A single histidine, the only aromatic side chain among the target residues considered here and the only one on a strand, sat in a patch otherwise built from loops and helix faces. The patch belonged to the PTS EIIB type-3 domain-containing protein from the Terrabacteria group, and the binder set against it was an antibody Fv, written below as VH and VL. The binding changes were judged by a computational model that scored predicted interfaces, so structures and outcomes alike were computed, not measured.

The target sequence, which may be one domain of the protein, was MSTSLLVEKMQRAANEKGIDVHIWAVNANEISEQVKKADVVLLGPQARYARDQIMKFVGDTPCELISMRDYGMMDGESVLEHALSLIQ

The starting Fv, VH followed by VL, was VH: QVKLVESGGGVVQPGRSLRLSCEASGFTVYDYGMHWVRQAPGKGLEWVAVILQGVDQTYYADSVKGRFTISRDNSKNTVFMQMDSLRAEDTAVYYCHRPVGGGSLSKDYWGQGTLVTVSS VL: DIQMTQSPSTLSASVGDRVTITCRASQSIFRLLAWYQQKAGKAPKLLIYKASRLSSGVPSRFSGSGSETDFTLTISSLQPDDVATYYCQQTLKAPRTFGQGTKVEIK

Predicted structure:
Amino acid sequence: MSTSLLVEKMQRAANEKGIDVHIWAVNANEISEQVKKADVVLLGPQARYARDQIMKFVGDTPCELISMRDYGMMDGESVLEHALSLIQ
Amino acid sequence: QVKLVESGGGVVQPGRSLRLSCEASGFTVYDYGMHWVRQAPGKGLEWVAVILQGVDQTYYADSVKGRFTISRDNSKNTVFMQMDSLRAEDTAVYYCHRPVGGGSLSKDYWGQGTLVTVSS
Amino acid sequence: DIQMTQSPSTLSASVGDRVTITCRASQSIFRLLAWYQQKAGKAPKLLIYKASRLSSGVPSRFSGSGSETDFTLTISSLQPDDVATYYCQQTLKAPRTFGQGTKVEIK
């Protein structure tokens, strides 16, 4: 539920800046299929213990944990900018 | 099979209006940012307008703001550009463009272009 | 708006030469830059996206590099089929401005 709010705030920040991106949240059972469509994967802080398992599916796609501060504040703009900086 | 087909170009006098259409097949236009790009004869590419994916937010080049309006009709899977108060400098081939997306969407698509001539 | 400055405007080289075209953004665009090829009378064709990713079907003699503000398109060995005009475009945000173009010719 808080992941959906962060996605909304990231998308709002993108729209306000004229940035054309597609941002979506996925359930754990969707990760292996959905990562094929992604340029960047961001993990909520609760996924930190599963990070190593998720990294096996991600391959070369950039993948990072969202900082506890940005997640707790629902700072969509900061999360978006960091995600953009990771694009290879 | 993704396809973009522009129509609506022609010869008009300055101050008149035209409406361009871009009919899409093989994908849903609502799910993508859809763009117009133009090229005056013998000149470079100029980005003109976008309607963002999943919303009705639009952006325009300064050269066309207040005169051009991009829109879409999802039931017809078509993007439009209403061009009002046309000027000689609007003479160009107008391309409908769906840029490359993320992940497995590694290909962009262009229409064939439609020529707009604003005779002075 | 983000200005895209492309250099050179015209380039003449021999078949087999290494050709380099540069593009500079007025502010950081991360790696969100595309290169297009356009032949006379045709729609543009995507060569490179996200600075360095080769579009499907594009010959491997084309490559892209750079990040932030400075970007390069390289043709490792110029071929007759590469006679075209090349454009960079920042793809970060609207307006998605193009460089002014580089016309590549064979001597």

Residues were numbered sequentially along each chain. The histidine was the target's His22. Around it lay the loop residues Gly18, Ile19, Asp20, Val21, Ala38, Asp39, Ile87 and Gln88, and the helix residues Asn15, Glu16, Lys17, Lys36, Lys37, Glu81, Leu84 and Ser85. The patch therefore offered acids, lysines and greasy side chains at close quarters. The starting Fv had no reliably predicted placement on the target, so its contacts could not be described, and it served as the first working design.

The first candidate carried three edits: VH Gly33→Lys in CDR-H1, VL Arg53→Leu in CDR-L2 and VL Leu92→Phe in CDR-L3. Their combined effect on the binder's hold on the target was predicted to be a looser one, and the working design stayed as it was. Neither version gave a dependable pose, so no contact explained the result. One possible contribution, inferred from charge alone, was the loss of the arginine's positive charge near a patch that contains several acids. The three edits were not separated.

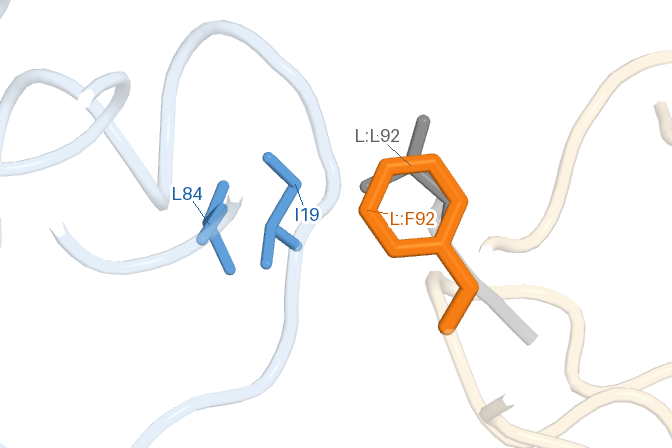
Close-up of VL Leu92→Phe, with the old side chain in gray, the new one in orange and the target's Ile19 and Leu84 in blue. Each close-up shows one of several predicted models, with close polar atoms joined by dashes; the discussion ignores those that don't recur across predictions.

The second candidate combined VH Gln53→Arg in CDR-H2, VL Phe30→Arg in CDR-L1 and VL Lys93→Val in CDR-L3. Its binding to the target was predicted to underperform the working design, which was kept. Again there were no trustworthy contacts before or after. Phe30→Arg exchanged an aromatic ring for a charged chain, which may have suited the greasy part of the patch less well, but the other two edits could equally have been responsible.

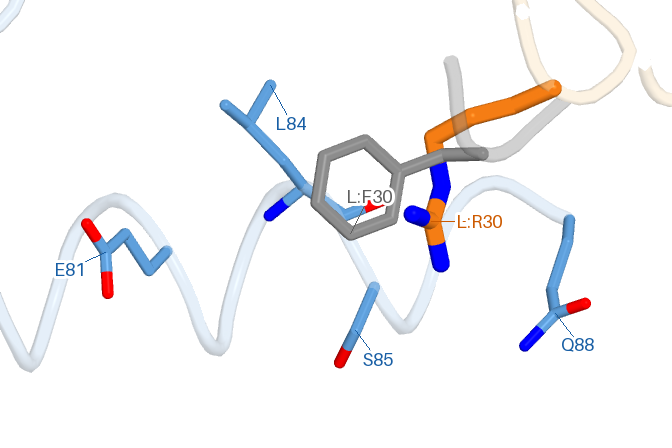
Close-up of VL Phe30→Arg, with the target's Glu81, Leu84, Ser85 and Gln88.

The third candidate paired VL Phe30→Ile in CDR-L1 with VL Ala94→Phe in CDR-L3. The verdict was an impaired binder, by prediction, and the edits were dropped. Isoleucine kept the greasy character of position 30 but not its aromaticity, while phenylalanine put a large ring where a small methyl group had been. Either change might have hurt; with no settled pose on either side, the contacts could not say which.

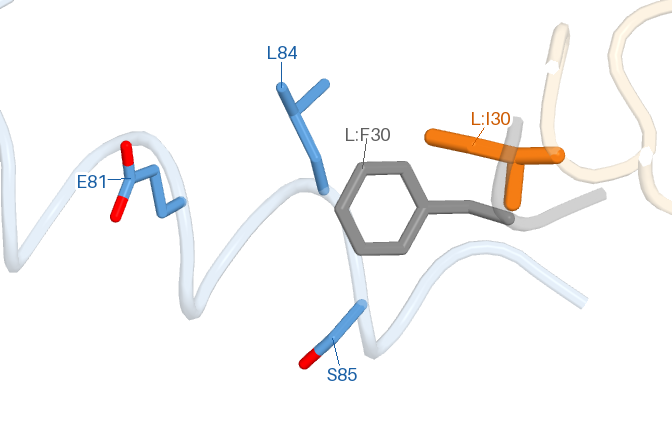
Close-up of VL Phe30→Ile, with the target's Glu81, Leu84 and Ser85.

The fourth candidate joined VL Phe30→Val in CDR-L1 to VL Arg53→Asp in CDR-L2. Binding to the target was predicted to get worse, and the working design was unchanged. Valine is smaller than phenylalanine and has no ring, and aspartate reversed the charge at position 53. The reversal may have been unwelcome near the target's own acids, although the pose remained unresolved and the two effects were not told apart.

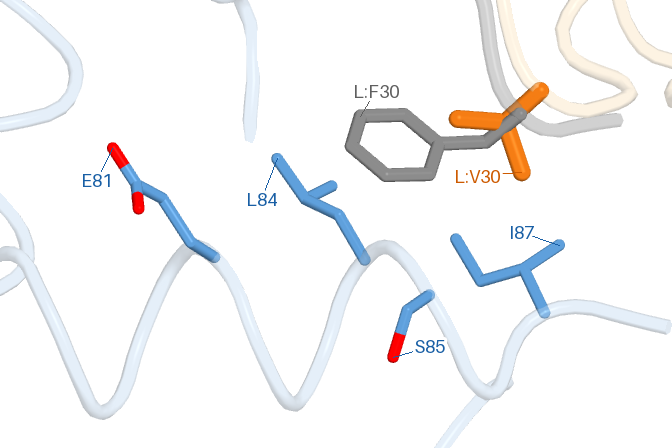
Close-up of VL Phe30→Val, with the target's Glu81, Leu84, Ser85 and Ile87.

The fifth candidate made one edit, VL Phe30→Tyr in CDR-L1. The binder's hold on the target was predicted to become tighter, and this candidate became the working design. Phe30 had no dependable contact to describe; Tyr30 was placed against the target's Leu84 and Ser85. Tyrosine keeps the aromatic ring and adds a polar hydroxyl, a plausible match for a leucine beside a serine. Because nothing else changed, the gain belonged to this edit.

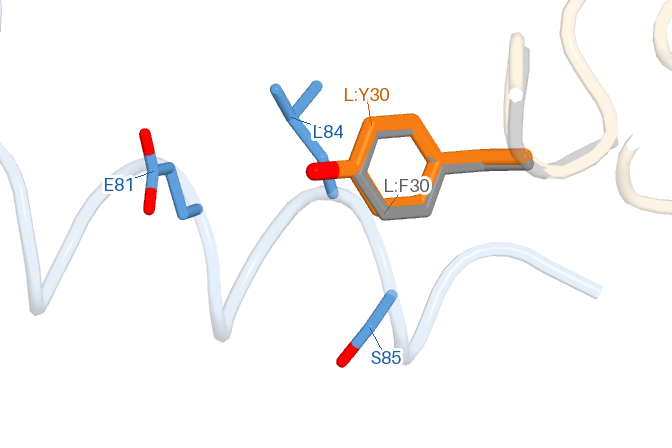
Close-up of VL Phe30→Tyr, with the target's Glu81, Leu84 and Ser85.

The sixth candidate also made one edit, VH Ser104→Thr in CDR-H3. Its predicted binding paralleled that of the working design, and the edit was not carried forward. Ser104 had made only a marginal contact with the target's Lys36, whereas Thr104 formed a hydrogen bond with it, backbone to backbone. Since that bond does not use the side chain, the small difference between serine and threonine may have mattered little.

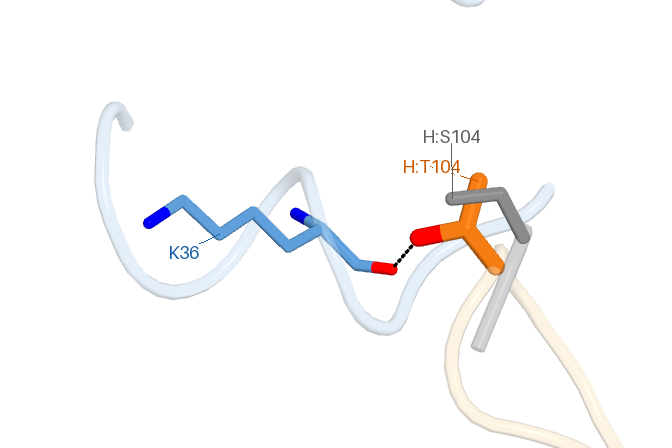
Close-up of VH Ser104→Thr, with the target's Lys36.

The seventh candidate brought together VH Gly101→Ser in CDR-H3 and two CDR-L1 edits, VL Tyr30→Glu and VL Arg31→Gln. It was predicted to be a badly impaired binder, and the working design stood. Before the edits, Tyr30 had rested on the target's Leu84 and Ser85 and Arg31 on its Gln88, while Gly101 had no steady contact. Afterward the model found no reliable placement. Glutamate replaced a ring with a negative charge in a neighborhood that includes the target's Glu81, so repulsion was a reasonable suspicion, though not one this combination could prove.

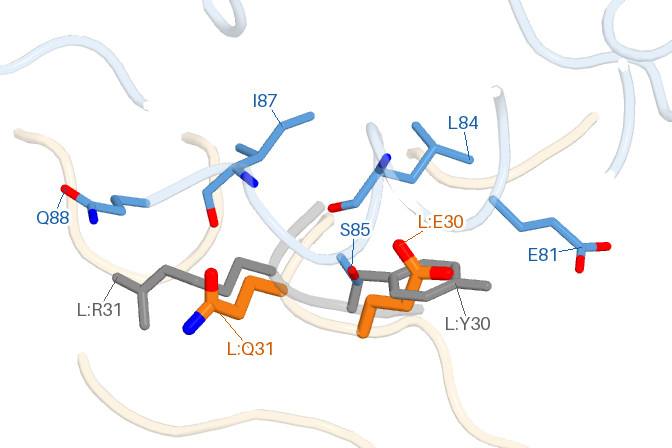
Close-up of VL Tyr30→Glu and Arg31→Gln, with the variant laid onto the earlier design's pose and the target's Glu81, Leu84, Ser85, Ile87 and Gln88 shown.

The eighth candidate combined VH Leu105→Glu in CDR-H3 with VL Ala94→Ile in CDR-L3. Binding to the target was predicted to get better, and both edits entered the working design. Leu105 had only grazed the target's Lys36, and Glu105 made no steady contact. Ile94 kept the backbone-to-backbone hydrogen bond that Ala94 had made with the target's Gly18, and its larger side chain also lay against Asp20. Elsewhere, VL Lys50 came to rest on the target's Gln88, and VL Leu92 gained a backbone-to-backbone hydrogen bond with Asp20. In exchange, VH Leu52 lost its packing on Asp20, and VH Tyr59 lost a hydrogen bond to the backbone of Asn15 and its packing on Gly18. With gains and losses so mixed, the contacts did not fully account for the improvement or show which edit supplied it.

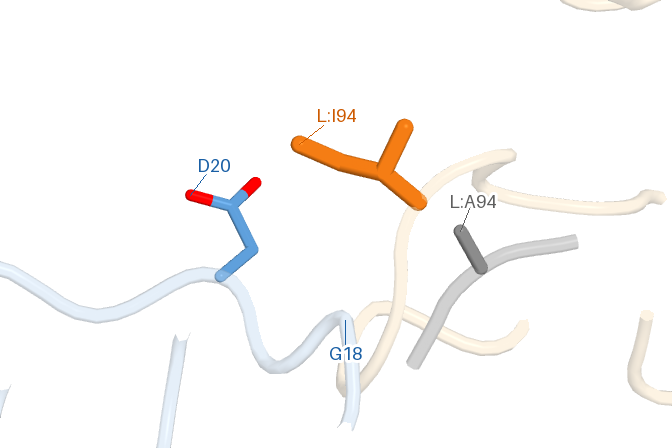
Close-up of VL Ala94→Ile, with the target's Gly18 and Asp20.

The ninth candidate tested VL Arg96→Tyr in CDR-L3 alone. The effect on the binder's hold was predicted to be a far looser one, and Arg96 was retained. In the working design, Arg96 had formed a salt bridge with the target's Asp20. Tyrosine carries no positive charge to replace it, and the variant had no dependable pose. Losing that charge pairing was the likeliest reason, at least with Ile94 and Ser104 present.

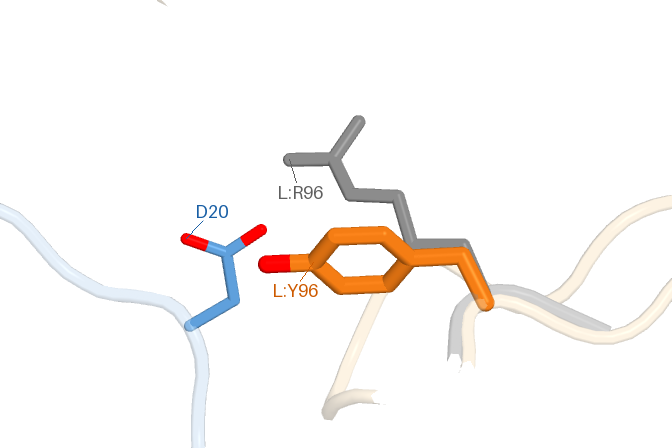
Close-up of VL Arg96→Tyr, with the variant laid onto the earlier design's pose and the target's Asp20 shown.

The tenth candidate made the same VL Arg96→Tyr edit together with VL Ile94→Ala, also in CDR-L3, and VH Ser104→Thr in CDR-H3. Its binding was predicted to outperform the working design by a wide margin, and all three edits were carried forward. Tyr96 replaced the salt bridge with side-chain hydrogen bonds to the backbone of the target's Gly18 and Asp20. Ala94 kept its backbone bond to Gly18 but gave up the packing on Asp20, and position 104 kept its backbone bond to Lys36. On VH, the backbones of Gly33 and Gln53 gained hydrogen bonds to Asp20, and Leu52 packed on it. Gln53 left His22, and VL Lys50 lost its packing on Asp39 and Gln88. The smaller alanine may have made room for the tyrosine ring. Threonine was also new, however, so the rescue could not be assigned to alanine alone.

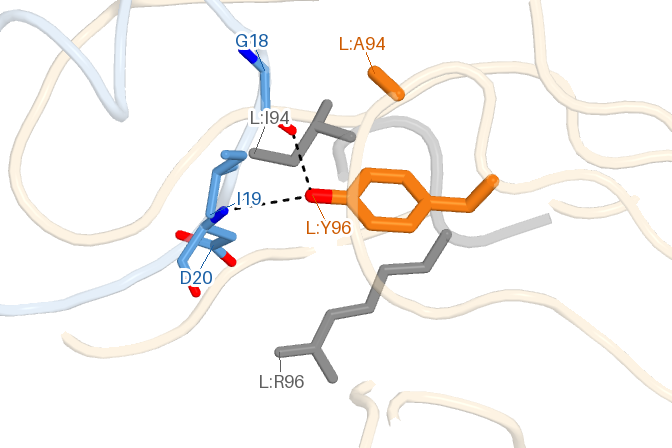
Close-up of VL Ile94→Ala and Arg96→Tyr, with the target's Gly18, Ile19 and Asp20.

The eleventh candidate changed only VH Tyr59→His in CDR-H2. The verdict was an equivalent binder, again by prediction, and Tyr59 was kept. Tyr59 had used its side chain to hydrogen-bond to the backbone of the target's Asn15, Glu16 and Gly18, and had packed on Gly18. His59 kept all of this except the bond to Glu16, while VH Gln57 settled on Asn15 and VL Ala94 on Gly18. Both side chains are aromatic and can hydrogen-bond, which probably explains why one could stand in for the other.

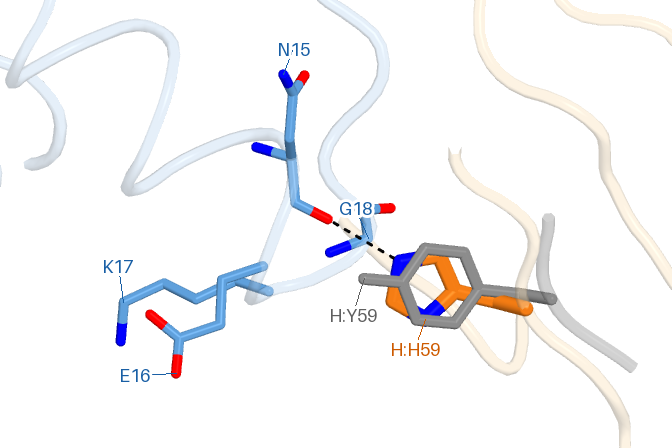
Close-up of VH Tyr59→His, with the target's Asn15, Glu16, Lys17 and Gly18.

The twelfth candidate joined VH Tyr59→Leu in CDR-H2, VL Arg53→Tyr in CDR-L2 and VL Ala94→Asp in CDR-L3. Binding to the target was predicted to get far worse, and the working design was untouched. Tyr59 had made the bonds just described, Arg53 had hydrogen-bonded through its side chain to the backbone of the target's Gln88, and Ala94 had held Gly18 backbone to backbone. None of the three replacements had a dependable placement. A leucine side chain cannot hydrogen-bond, so the loss of Tyr59's bonds probably contributed, but the share of each edit remained unknown.

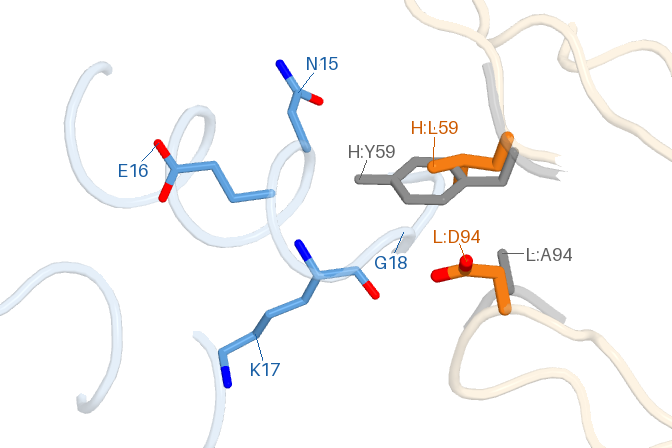
Close-up of VH Tyr59→Leu and VL Ala94→Asp, with the variant laid onto the earlier design's pose and the target's Asn15, Glu16, Lys17 and Gly18 shown.

The thirteenth candidate combined VH Gly33→Gln in CDR-H1 with VH Leu52→Phe in CDR-H2. The hold on the target was predicted to be much looser, and both original residues stayed. The backbone of Gly33 had hydrogen-bonded to the target's Asp20, and Leu52 had packed on Asn15 and Asp20. Both replacements are bulkier, and crowding around Asp20 was a fair inference; the pose was lost, and the edits were not tested separately.

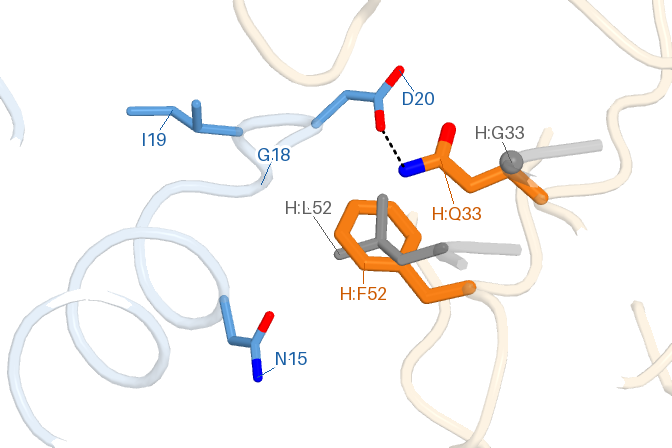
Close-up of VH Leu52→Phe and Gly33→Gln, with the target's Asn15, Gly18, Ile19 and Asp20.

The fourteenth candidate carried VH Gly103→Lys in CDR-H3 and two CDR-L3 edits, VL Leu92→Tyr and VL Tyr96→Lys. It was predicted to underperform the working design by a wide margin and was set aside. Several contacts were actually gained: Tyr92 packed on the target's Ile19 and Leu84 and hydrogen-bonded to Glu81, where Leu92 had made only faint contacts; VL Tyr30 also bonded to Glu81; and VL Arg53 formed a salt bridge with Asp39. Yet Gly103 had given a backbone hydrogen bond to Asp39, while Lys103 lay against Lys37 and Ala38. Lys96 kept only slight contact with Gly18 and Asp20 in place of Tyr96's bonds to their backbone. VH Leu52 and Gln53 also lost contacts with Asp20. The weakened hold on Asp20 may have outweighed the gains, but the edits could not be ranked.

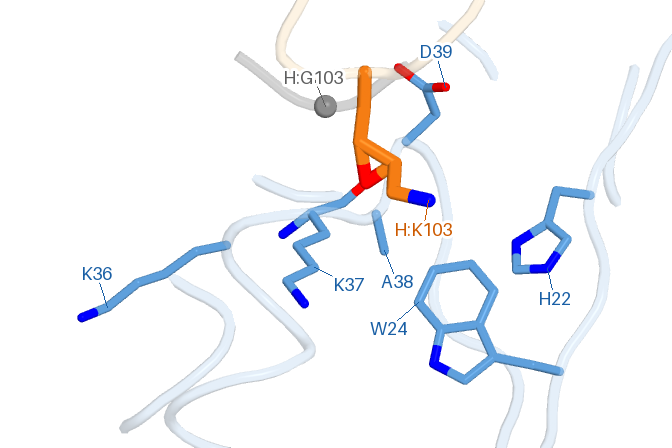
Close-up of VH Gly103→Lys, with the target's His22, Trp24, Lys36, Lys37, Ala38 and Asp39.

The fifteenth candidate made the single edit VL Leu32→Pro in CDR-L1. The verdict was a severely impaired binder, as predicted, and Leu32 remained. Leu32 had packed on the target's Ile87, one greasy side chain against another. Proline is smaller and offers less nonpolar surface, which may have contributed, and the variant had no dependable pose. Here the loss belonged to one edit.

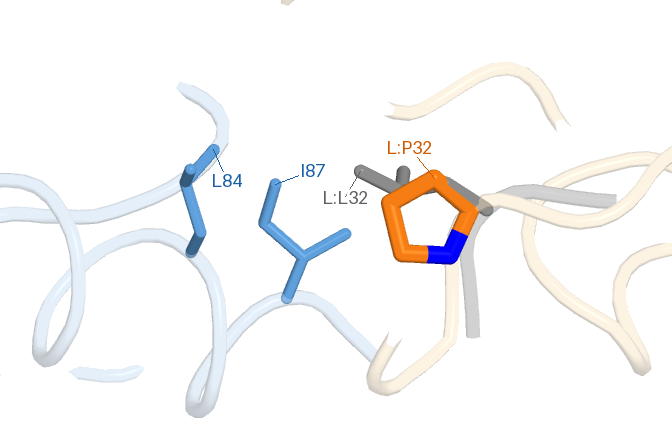
Close-up of VL Leu32→Pro, with the target's Leu84 and Ile87.

The sixteenth candidate paired VL Arg31→Leu in CDR-L1 with VL Arg53→Tyr in CDR-L2. Binding to the target was predicted to get much worse, and neither edit was kept. The local contacts gave little warning: Leu31 still packed on the target's Gln88, as Arg31 had, and Tyr53 kept the side-chain hydrogen bond to the Gln88 backbone and packed there too. Farther away, VH Gln53 shifted its packing from Asp20 to His22 and lost its side-chain hydrogen bond to Asp20, and VL Lys50 left Ile87. The removal of two positive charges may also have mattered, but the contacts at the edited positions did not explain so large a drop.

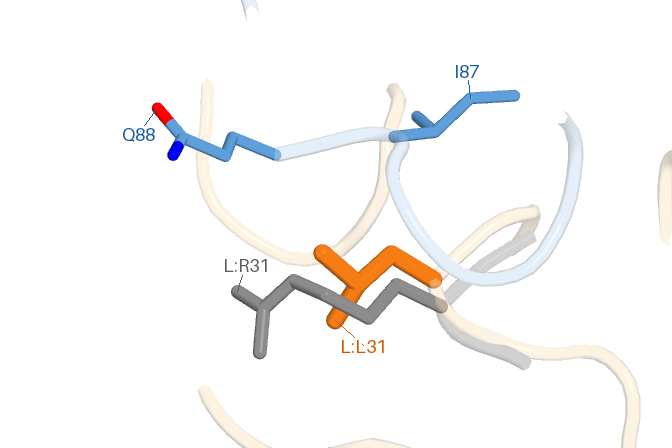
Close-up of VL Arg31→Leu, with the target's Ile87 and Gln88.

The overall best was the tenth candidate, predicted to bind far better than the starting Fv and to do so in a confidently modeled pose. It differed from the start by VH Ser104→Thr and Leu105→Glu and by VL Phe30→Tyr and Arg96→Tyr; position 94 of VL had returned to its original alanine. Its sequence, VH followed by VL, was VH: QVKLVESGGGVVQPGRSLRLSCEASGFTVYDYGMHWVRQAPGKGLEWVAVILQGVDQTYYADSVKGRFTISRDNSKNTVFMQMDSLRAEDTAVYYCHRPVGGGTESKDYWGQGTLVTVSS VL: DIQMTQSPSTLSASVGDRVTITCRASQSIYRLLAWYQQKAGKAPKLLIYKASRLSSGVPSRFSGSGSETDFTLTISSLQPDDVATYYCQQTLKAPYTFGQGTKVEIK

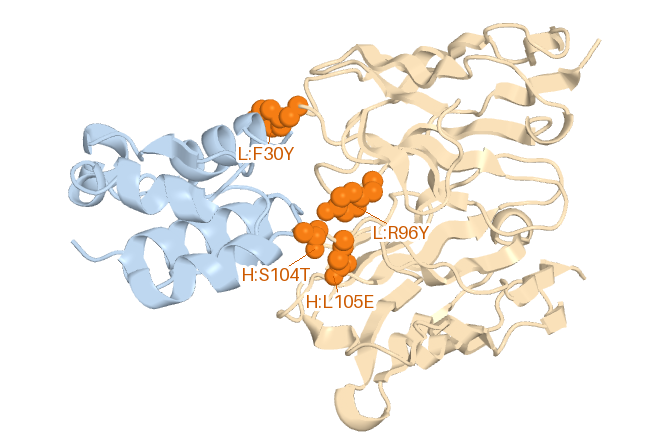
The whole final complex, with the target in pale blue, the binder in pale orange and the side chains that differ from the start as orange spheres.

Taken together, the predictions favored a binder that closed around the target's Asp20 and Gly18. On VH, that meant a small Gly33 and a Gln53 whose backbones bonded to Asp20, a leucine at 52, and at 59 an aromatic side chain able to hydrogen-bond, either tyrosine or histidine. Larger residues at 33 and 52, and leucine at 59, appeared only in losing combinations. On VL, tyrosine at 96 was favored alongside Ala94 and Thr104, but not alongside Ile94 and Ser104, so these positions were best chosen together.

Toward Leu84, Ser85 and Ile87, the predictions favored tyrosine at VL 30 and leucine at VL 32. Tyrosine's advantage over phenylalanine and proline's harm were each shown by a single edit; the nonaromatic replacements at 30 all failed in company with other edits. Arginines at VL 31 and 53 were favored near Gln88, and Lys50 formed a salt bridge with Asp39, though it was never varied. Near Lys36 and Lys37, a glycine at VH 103 and a backbone bond from VH 104 served well, with serine or threonine at 104 about equal when tested alone. What the predictions advised against was bulk beside Asp20, the loss of the ring at VL 30, and the removal of the VL arginines, the last two with the doubt that attaches to edits made together.